# Exploring replacements in a minibinder against an ABC transporter ATP-binding protein

The target is the ATP-binding protein of an ABC transporter from Bacillota, or possibly one domain of it.

Target sequence: MLEVRNINYRYGRNEVLHNVSFKVEQGEFVCVLGPNGSGKTTLLKNILGLLTPDTGTVLIEGEDVRKMPPSKLAKIIGYIPQAHTPPFPFRVFDVVLMGRAPYLTSLSVPSDEDERIAYESLEELNITRLKDKPYTEISGGERQLVLIARALAQKPKILVMDEPAASLDFGNQSLFLEYMRTICDKGMSILMVTHDPHHALFCADKVVMLKNGRIVKMGPPQTTIEGDTMREIYRTDVRVARIKLSEKRTITVCVPVPSLLKTC

Starting binder sequence: MKKKKKKKEEKDEEDFEEIVSLFNRILDLLLSMPNSPAMEKKQKKFIKFYRRFLKAIKEGDYEPFEELLPDLKELYEELKELLQ

The two are predicted to dock like this:
Amino acid sequence: MLEVRNINYRYGRNEVLHNVSFKVEQGEFVCVLGPNGSGKTTLLKNILGLLTPDTGTVLIEGEDVRKMPPSKLAKIIGYIPQAHTPPFPFRVFDVVLMGRAPYLTSLSVPSDEDERIAYESLEELNITRLKDKPYTEISGGERQLVLIARALAQKPKILVMDEPAASLDFGNQSLFLEYMRTICDKGMSILMVTHDPHHALFCADKVVMLKNGRIVKMGPPQTTIEGDTMREIYRTDVRVARIKLSEKRTITVCVPVPSLLKTC
Amino acid sequence: MKKKKKKKEEKDEEDFEEIVSLFNRILDLLLSMPNSPAMEKKQKKFIKFYRRFLKAIKEGDYEPFEELLPDLKELYEELKELLQ
């Protein structure tokens, strides 16, 4: 589905990405995990074609993303940025309906079908109550869900998400991650960057651990996210433990150990 | 006459598709960047262009596409420069 091949990137003379390579297979949920400053957002911008890598390529369905017509890309990639608040004078429904823009042809306005798809996208995220509210008057967490609904209305083949849970409260993070896992199980491909290892442990098929623009480790989250690697990436003492919730369910948790608890 | 009208309709449809694509790309950029006075100016331009586009579609008068397309290309390049 998506292939990142030997991406190198620098801002001026400052090298940010160093020979980054990985794949997202069809229907695969991949998380790029790393601390702030690891190059995660720069990597996403190269994948989206917003930046041009110094060397290397990004392929979508075998085609170089930089050589694809923008209209074709708009039907394949649904992008969910970490929400910032532009002062748009639009209602929530209108923002979501903008996701249908790639499908408008013959000089037309959005059809009844486009409006139905936009409404269904709000229903999928349980935010239909927001439909008529101005986008600027809802919470940051609600704005994030609206942007996700907009991306879903595009009916993309891959969702590309930049810290999508960062503005969500604890309960809504859980619901969001469960929903993302569900749509991936139905065939959606997902690439999500995050700094929280529990997001990868909760829903990812594969984690790509990134530090200083380099892949440190890559593989299944349950074996790849372990204490030595976590301590290297986050520069803090971290315990990685498995907790048995039931006879058939074990979860993995990461617990930072404060330095104050080690002495005294 | 008929051939000339059909050729204009084909150009309007091509411009429509390019304009829609640019709106999508510009929106992705606007949503990915922190607010600043410079960004507020770009956001106001986007809203102005989007309203002109919707009006043209609603009225069936596609002459504004001739100005919209280069205006959107310029806005897109301005936003890409701010990434660097």

All structures and binding effects described here are computed, not measured.

## F16Q

Versus the starting design, our first incumbent, the F16Q mutant is probably an equally good binder. Phe16, in the binder's first helix, rests against target loop residues Leu104, Thr105 and Leu107. Glutamine only grazes this loop, and binder Phe65 also loses its contact with target Leu107. Giving up hydrophobic packing usually carries a cost, so the contacts do not explain the tie. The incumbent stays.

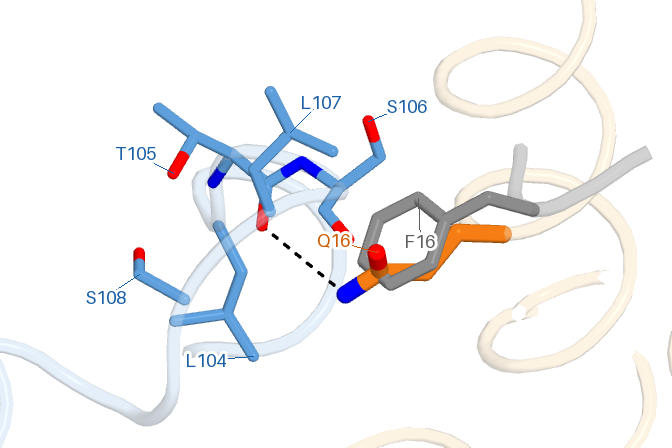
F16Q beside target residues Leu104 to Ser108, with the old side chain in gray, the new one in orange and the target's residues in blue. Dashes in these pictures mark polar contacts in a single prediction; a bond that most other predictions lack is treated as absent in the text.

## F16Q+L27M

Consider F16Q+L27M. Relative to the incumbent, predicted affinity is neither raised nor lowered. This time binder Gln16 lies against target Leu107 and hydrogen-bonds to its backbone, which may offset the missing ring. Farther along the first helix, methionine at position 27 keeps leucine's contact with target Phe88 and exchanges target Arg150 for Met98. Neither replacement is kept.

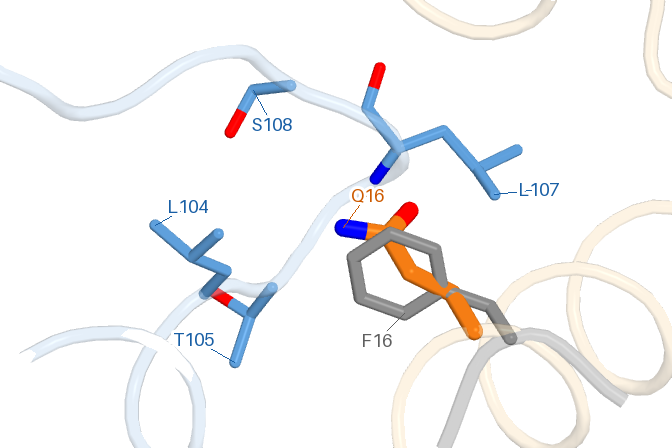
The F16Q replacement of this pair, with target Leu104, Thr105, Leu107 and Ser108.

## Y62F

There is reason to expect that Y62F makes binding neither stronger nor weaker. Tyr62, in the binder's third helix, meets target Leu107, and phenylalanine does the same. The ring seems sufficient for this nonpolar contact, with the hydroxyl adding little. Tyr62 stays.

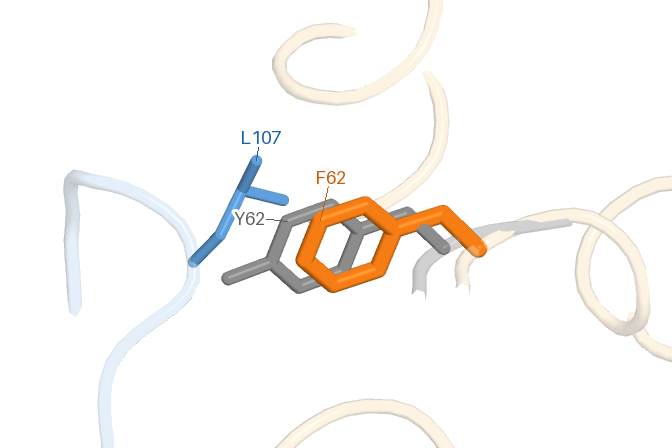
Y62F next to target Leu107.

## Y50F

All told, the Y50F mutant is predicted to bind no differently from the incumbent. At this position in the binder's second helix, either ring sits against target Phe90 and Met98. Aromatic and sulfur-containing side chains are good partners for a ring with or without a hydroxyl, which may account for the tie. The replacement is not adopted.

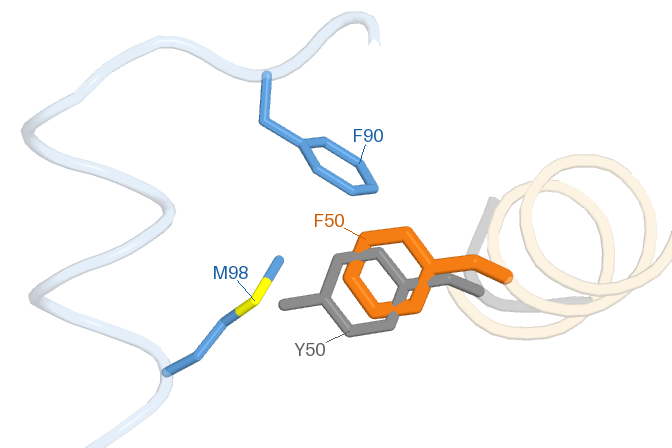
Y50F with target Phe90 and Met98.

## N24K+Q43L

In terms of modelled binding, N24K+Q43L is neither a gain nor a loss. Asn24, in the binder's first helix, only brushes target Ala74, Met98, Ala101 and Pro102, whereas lysine settles against Ala74. In the second helix, leucine at position 43 trades glutamine's contacts with target Pro86 and Pro87 for Phe88, while binder Ile47 loses touch with that same ring. The packing appears to be redistributed without net benefit, and the starting design remains the incumbent.

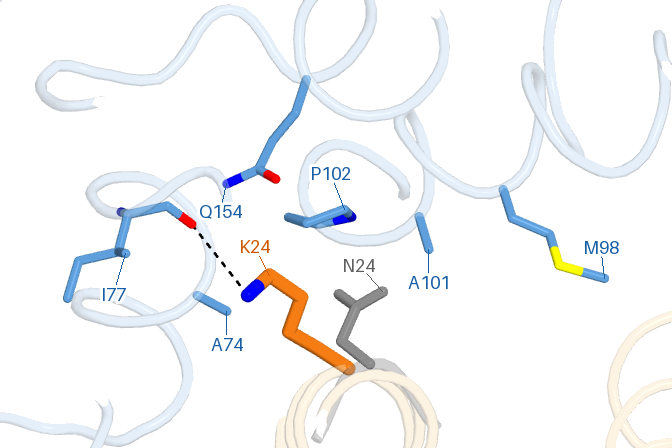
N24K among target residues including Ala74, Met98, Ala101 and Pro102.

## N35E

Here's the takeaway for N35E: predicted binding holds steady. Asn35, in the loop after the binder's first helix, hydrogen-bonds to the backbone of target Thr85. Glutamate loses that bond but leans against the same residue. Either the bond is worth little or the new packing compensates. Asn35 is retained.

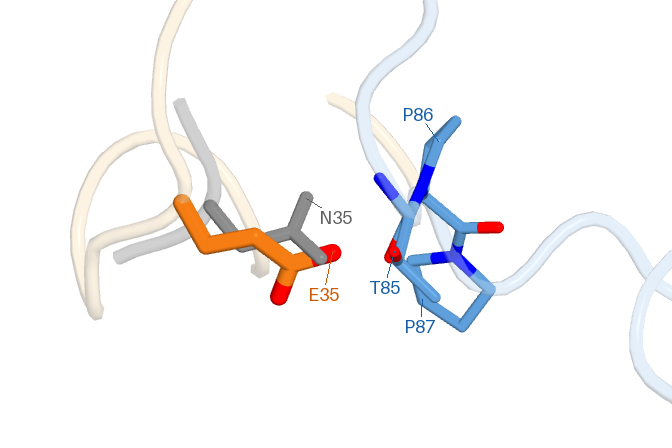
N35E alongside target Thr85, Pro86 and Pro87.

## L29M

Versus the incumbent, the L29M mutant probably binds just as well. Leu29, in the binder's first helix, touches target Leu50, and methionine preserves the contact. Both are hydrophobic and similar in size, so their exact shape may matter little here. The incumbent is unchanged.

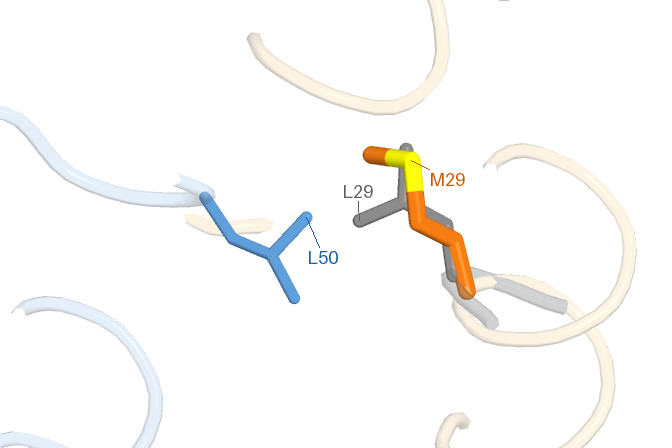
L29M beside target Leu50.

## Q43V+Y50R

Consider Q43V+Y50R. Relative to the incumbent, computed affinity is raised. Binder Gln43 lies against target Pro86 and Pro87, while valine meets Pro87 and Phe88. Binder Arg50 keeps tyrosine's partners, target Phe90 and Met98. Elsewhere, binder Leu31 gains target Arg150, while binder Asp12 and Ile47 lose target Leu107 and Phe88, respectively.

A compact, nonpolar valine plausibly suits this proline-rich loop, and arginine can lay its long side chain along an aromatic ring. This mutant alone cannot show which replacement helps. Both are carried forward in the new incumbent.

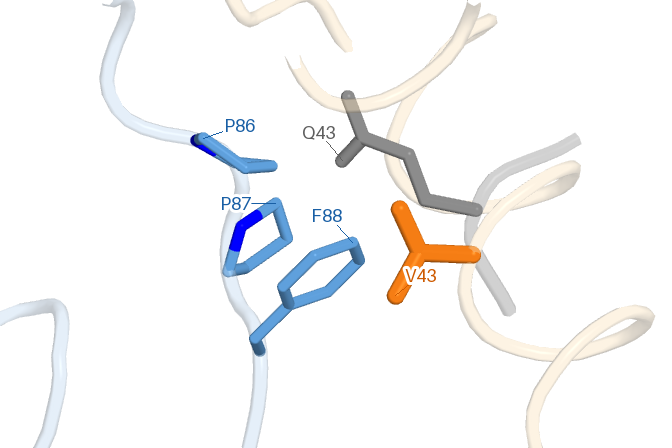
Q43V with target Pro86, Pro87 and Phe88.

## N24H

There is reason to expect that N24H makes binding stronger. In the incumbent, binder Asn24 only skims target Ala74, Met98 and Arg150. Histidine makes fuller contact with target Ala74 and also reaches Pro102, although binder Ile47 loses target Phe90 and binder Gln84 loses target Tyr11.

A flat ring may fill the space by the alanine and proline better than a small amide does. Lysine also reached Ala74 without a predicted gain, so shape could matter more than reach, though that mutant differed at other positions too. His24 joins the incumbent.

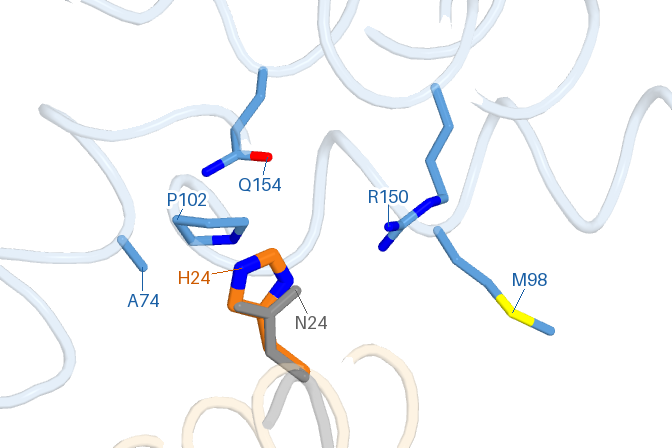
N24H among target Ala74, Met98, Pro102, Arg150 and Gln154.

## L27F

All told, the L27F mutant is expected to bind much as the incumbent does. Binder Leu27 already contacts target Phe88, Met98 and Arg150. Phenylalanine keeps these and extends to target Phe90 and Val95. As with the earlier methionine, a different hydrophobic side chain brings no advantage, and touching more residues does not guarantee a better design. Leu27 stays.

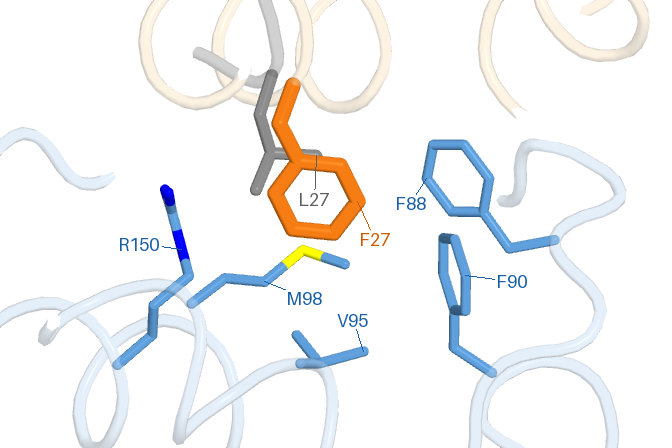
L27F with target Phe88, Phe90, Val95, Met98 and Arg150.

## F16N+L31Q

In terms of predicted binding, F16N+L31Q is a large step backward. Both positions lie in the binder's first helix: Phe16 covers target Leu104, Thr105, Leu107 and Ser108, and Leu31 nestles among target Phe88, Tyr135, Leu147 and Arg150. The mutant cannot be placed reliably on the target, so its contacts are unknown.

Amides are costly to bury without hydrogen-bond partners, and introducing them at two largely hydrophobic patches may undermine both. The share due to each replacement is unresolved, and both are discarded.

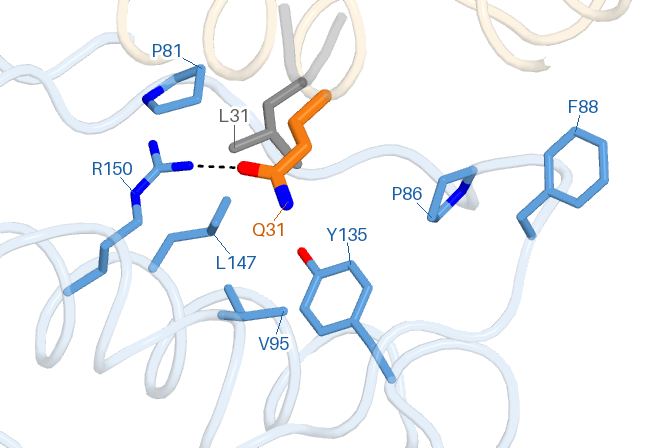
L31Q with target residues including Phe88, Tyr135, Leu147 and Arg150.

## F16L

Here's the takeaway for F16L: modelled binding deteriorates. Leucine at binder position 16 touches target Thr105 and Ser106 but gives up Leu104, Leu107 and Ser108. Binder Ile57 and Phe65 also lose target Leu107. Binder Tyr62 gains packing against target Ser106 and a hydrogen bond to its backbone, apparently too little to compensate.

In this incumbent, the ring may help organize the hydrophobic cluster around target Leu107. Since the starting design tolerates glutamine here, that role seems to depend on the rest of the binder. Phe16 is kept.

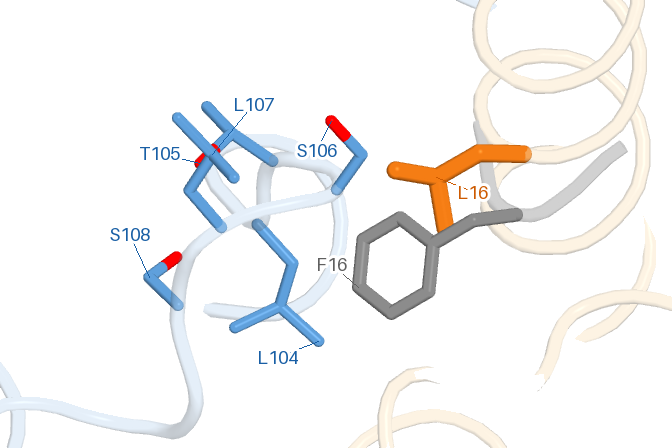
F16L beside target residues Leu104 to Ser108.

## D28M+I47A

Versus the incumbent, the D28M+I47A mutant is probably the stronger binder. Asp28, in the binder's first helix, touches target Tyr79 and forms a salt bridge with target Arg150. Methionine keeps only the tyrosine contact. In the second helix, Ile47 meets target Pro89, whereas the smaller alanine meets both Pro89 and Phe90.

Binder Leu31 also gains target Tyr79, Pro81 and Thr85 while losing Tyr135, and binder Val20 and Pro34 part from target Ala101 and His84, respectively. These shifts suggest that the binder reseats itself. Alanine may let the target loop approach, and methionine may be easier to bury than aspartate, but neither is tested alone. Both enter the incumbent.

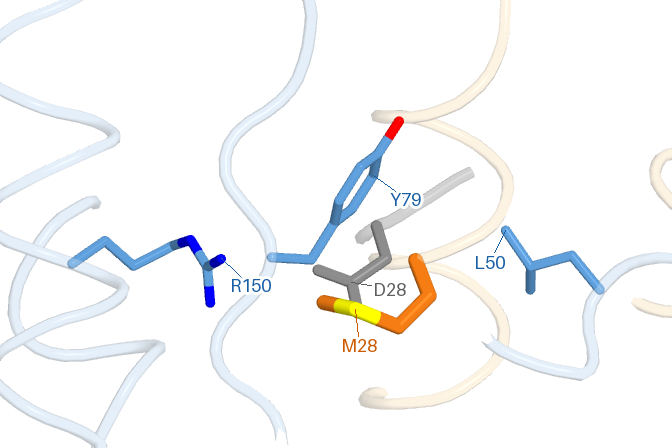
D28M with target Leu50, Tyr79 and Arg150.

## F16Q+L27M on the updated incumbent

Consider F16Q+L27M again. Relative to the present incumbent, predicted affinity is sharply lowered. As before, binder Gln16 contacts target Leu107 and bonds to its backbone but gives up Leu104 and Thr105, and binder Phe65 loses Leu107. Binder Met27 retains leucine's partners, target Phe88 and Met98. A backbone hydrogen bond between binder Asn35 and target His84 also disappears.

The local changes resemble those tolerated in the starting design, so they do not readily explain the size of the drop. A neutral result evidently need not transfer to a new background. The pair is rejected.

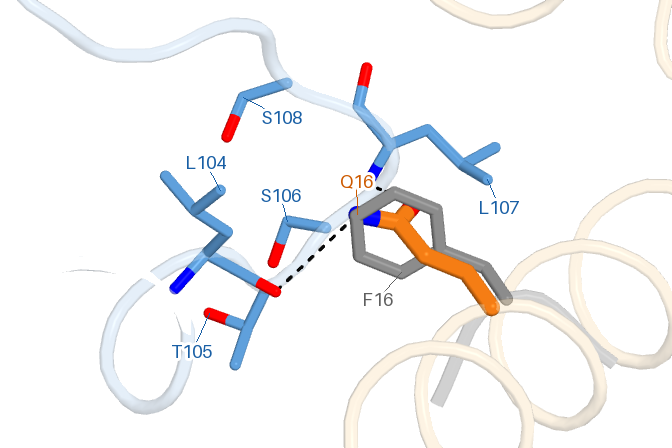
F16Q in this background, with target residues Leu104 to Ser108.

## L30A+S32L

There is reason to expect that L30A+S32L makes binding much weaker. Near the end of the binder's first helix, Leu30 rests on target Phe88, while Ser32 touches target Tyr79 and hydrogen-bonds through its own backbone to target Lys45. No dependable bound arrangement emerges for the mutant. Alanine may leave the phenylalanine uncovered, or leucine may crowd the tyrosine, but both ideas are conjecture. The incumbent stands.

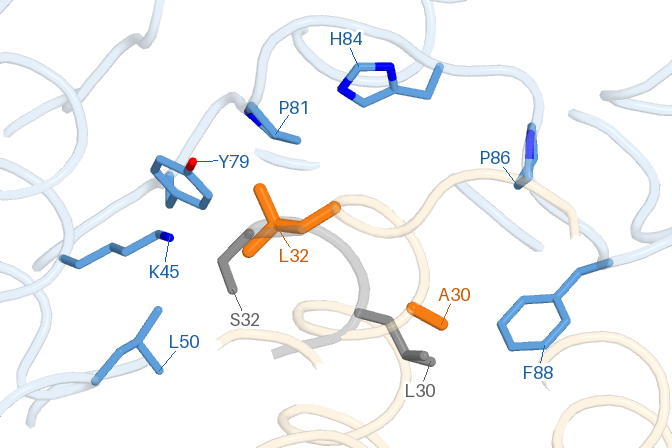
L30A+S32L with target residues including Lys45, Tyr79 and Phe88.

## R50Y

All told, the R50Y mutant is predicted to bind more strongly than the incumbent. The restored binder Tyr50 contacts target Phe90 and Met98, just as arginine does. Its neighbor, binder Arg51, now lies against target Phe90 and hydrogen-bonds to the backbone of Pro89, while binder Leu31 loses target Thr85.

An uncharged ring may suit this patch better, which fits the earlier tie between tyrosine and phenylalanine. The result also hints that valine drove the gain from Q43V+Y50R, although the background has since changed. Tyr50 is adopted.

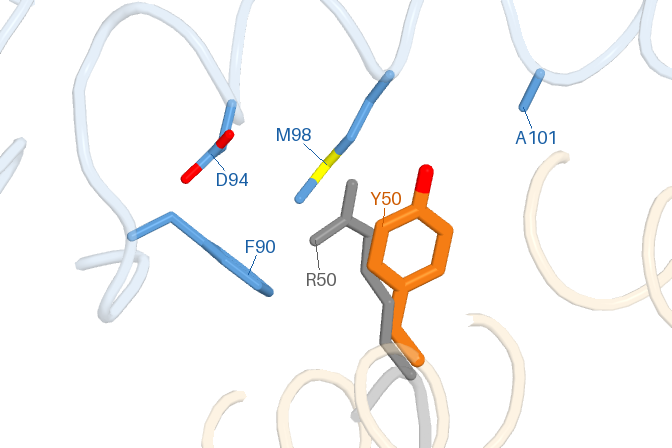
R50Y with target Phe90, Asp94, Met98 and Ala101.

## The resulting design: N24H+D28M+Q43V+I47A

The best design overall carries N24H+D28M+Q43V+I47A. It is predicted to bind far better than the starting design, and its interface is modelled with confidence.

Final binder sequence: MKKKKKKKEEKDEEDFEEIVSLFHRILMLLLSMPNSPAMEKKVKKFAKFYRRFLKAIKEGDYEPFEELLPDLKELYEELKELLQ

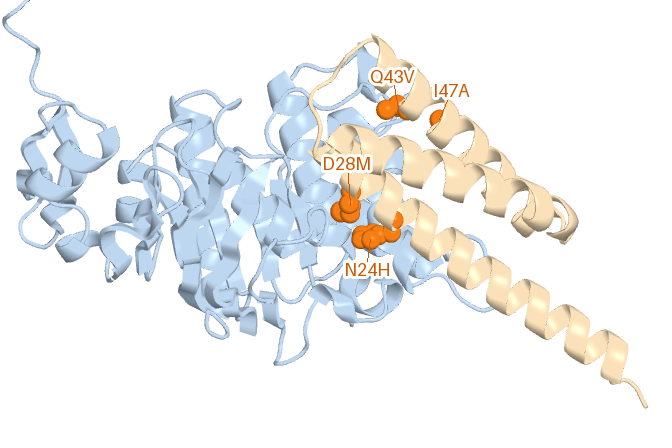
The whole final complex, with the target in pale blue, the binder in pale orange and the side chains that differ from the start as orange spheres.

## What this target wants from a binder

The predictions favor mostly nonpolar coverage of the target loop from Pro86 to Phe90. Binder Leu27, Leu30, Leu31, Val43 and Phe46 surround target Phe88, while binder Ala47, Tyr50 and Arg51 meet target Phe90. Position 50 does best with an aromatic ring. Compact side chains at 43 and 47 and methionine at 28 belong to favored pairs, though their individual contributions are unknown. The salt bridge to target Arg150 appears dispensable.

A second cluster encloses target Leu107 with binder Phe16, Ile57, Tyr62 and Phe65, and phenylalanine is the safest choice at 16. Histidine is favored at binder position 24, against target Ala74. The single replacements L27F, L29M, N35E and Y62F make little predicted difference where tested.

In the improved backgrounds, the predictions argue against leucine at 16, against the pairs F16N+L31Q and F16Q+L27M, which put amides on hydrophobic patches, and against shrinking Leu30 while enlarging Ser32. Any replacement that looks harmless early should be checked again once the rest of the interface has changed.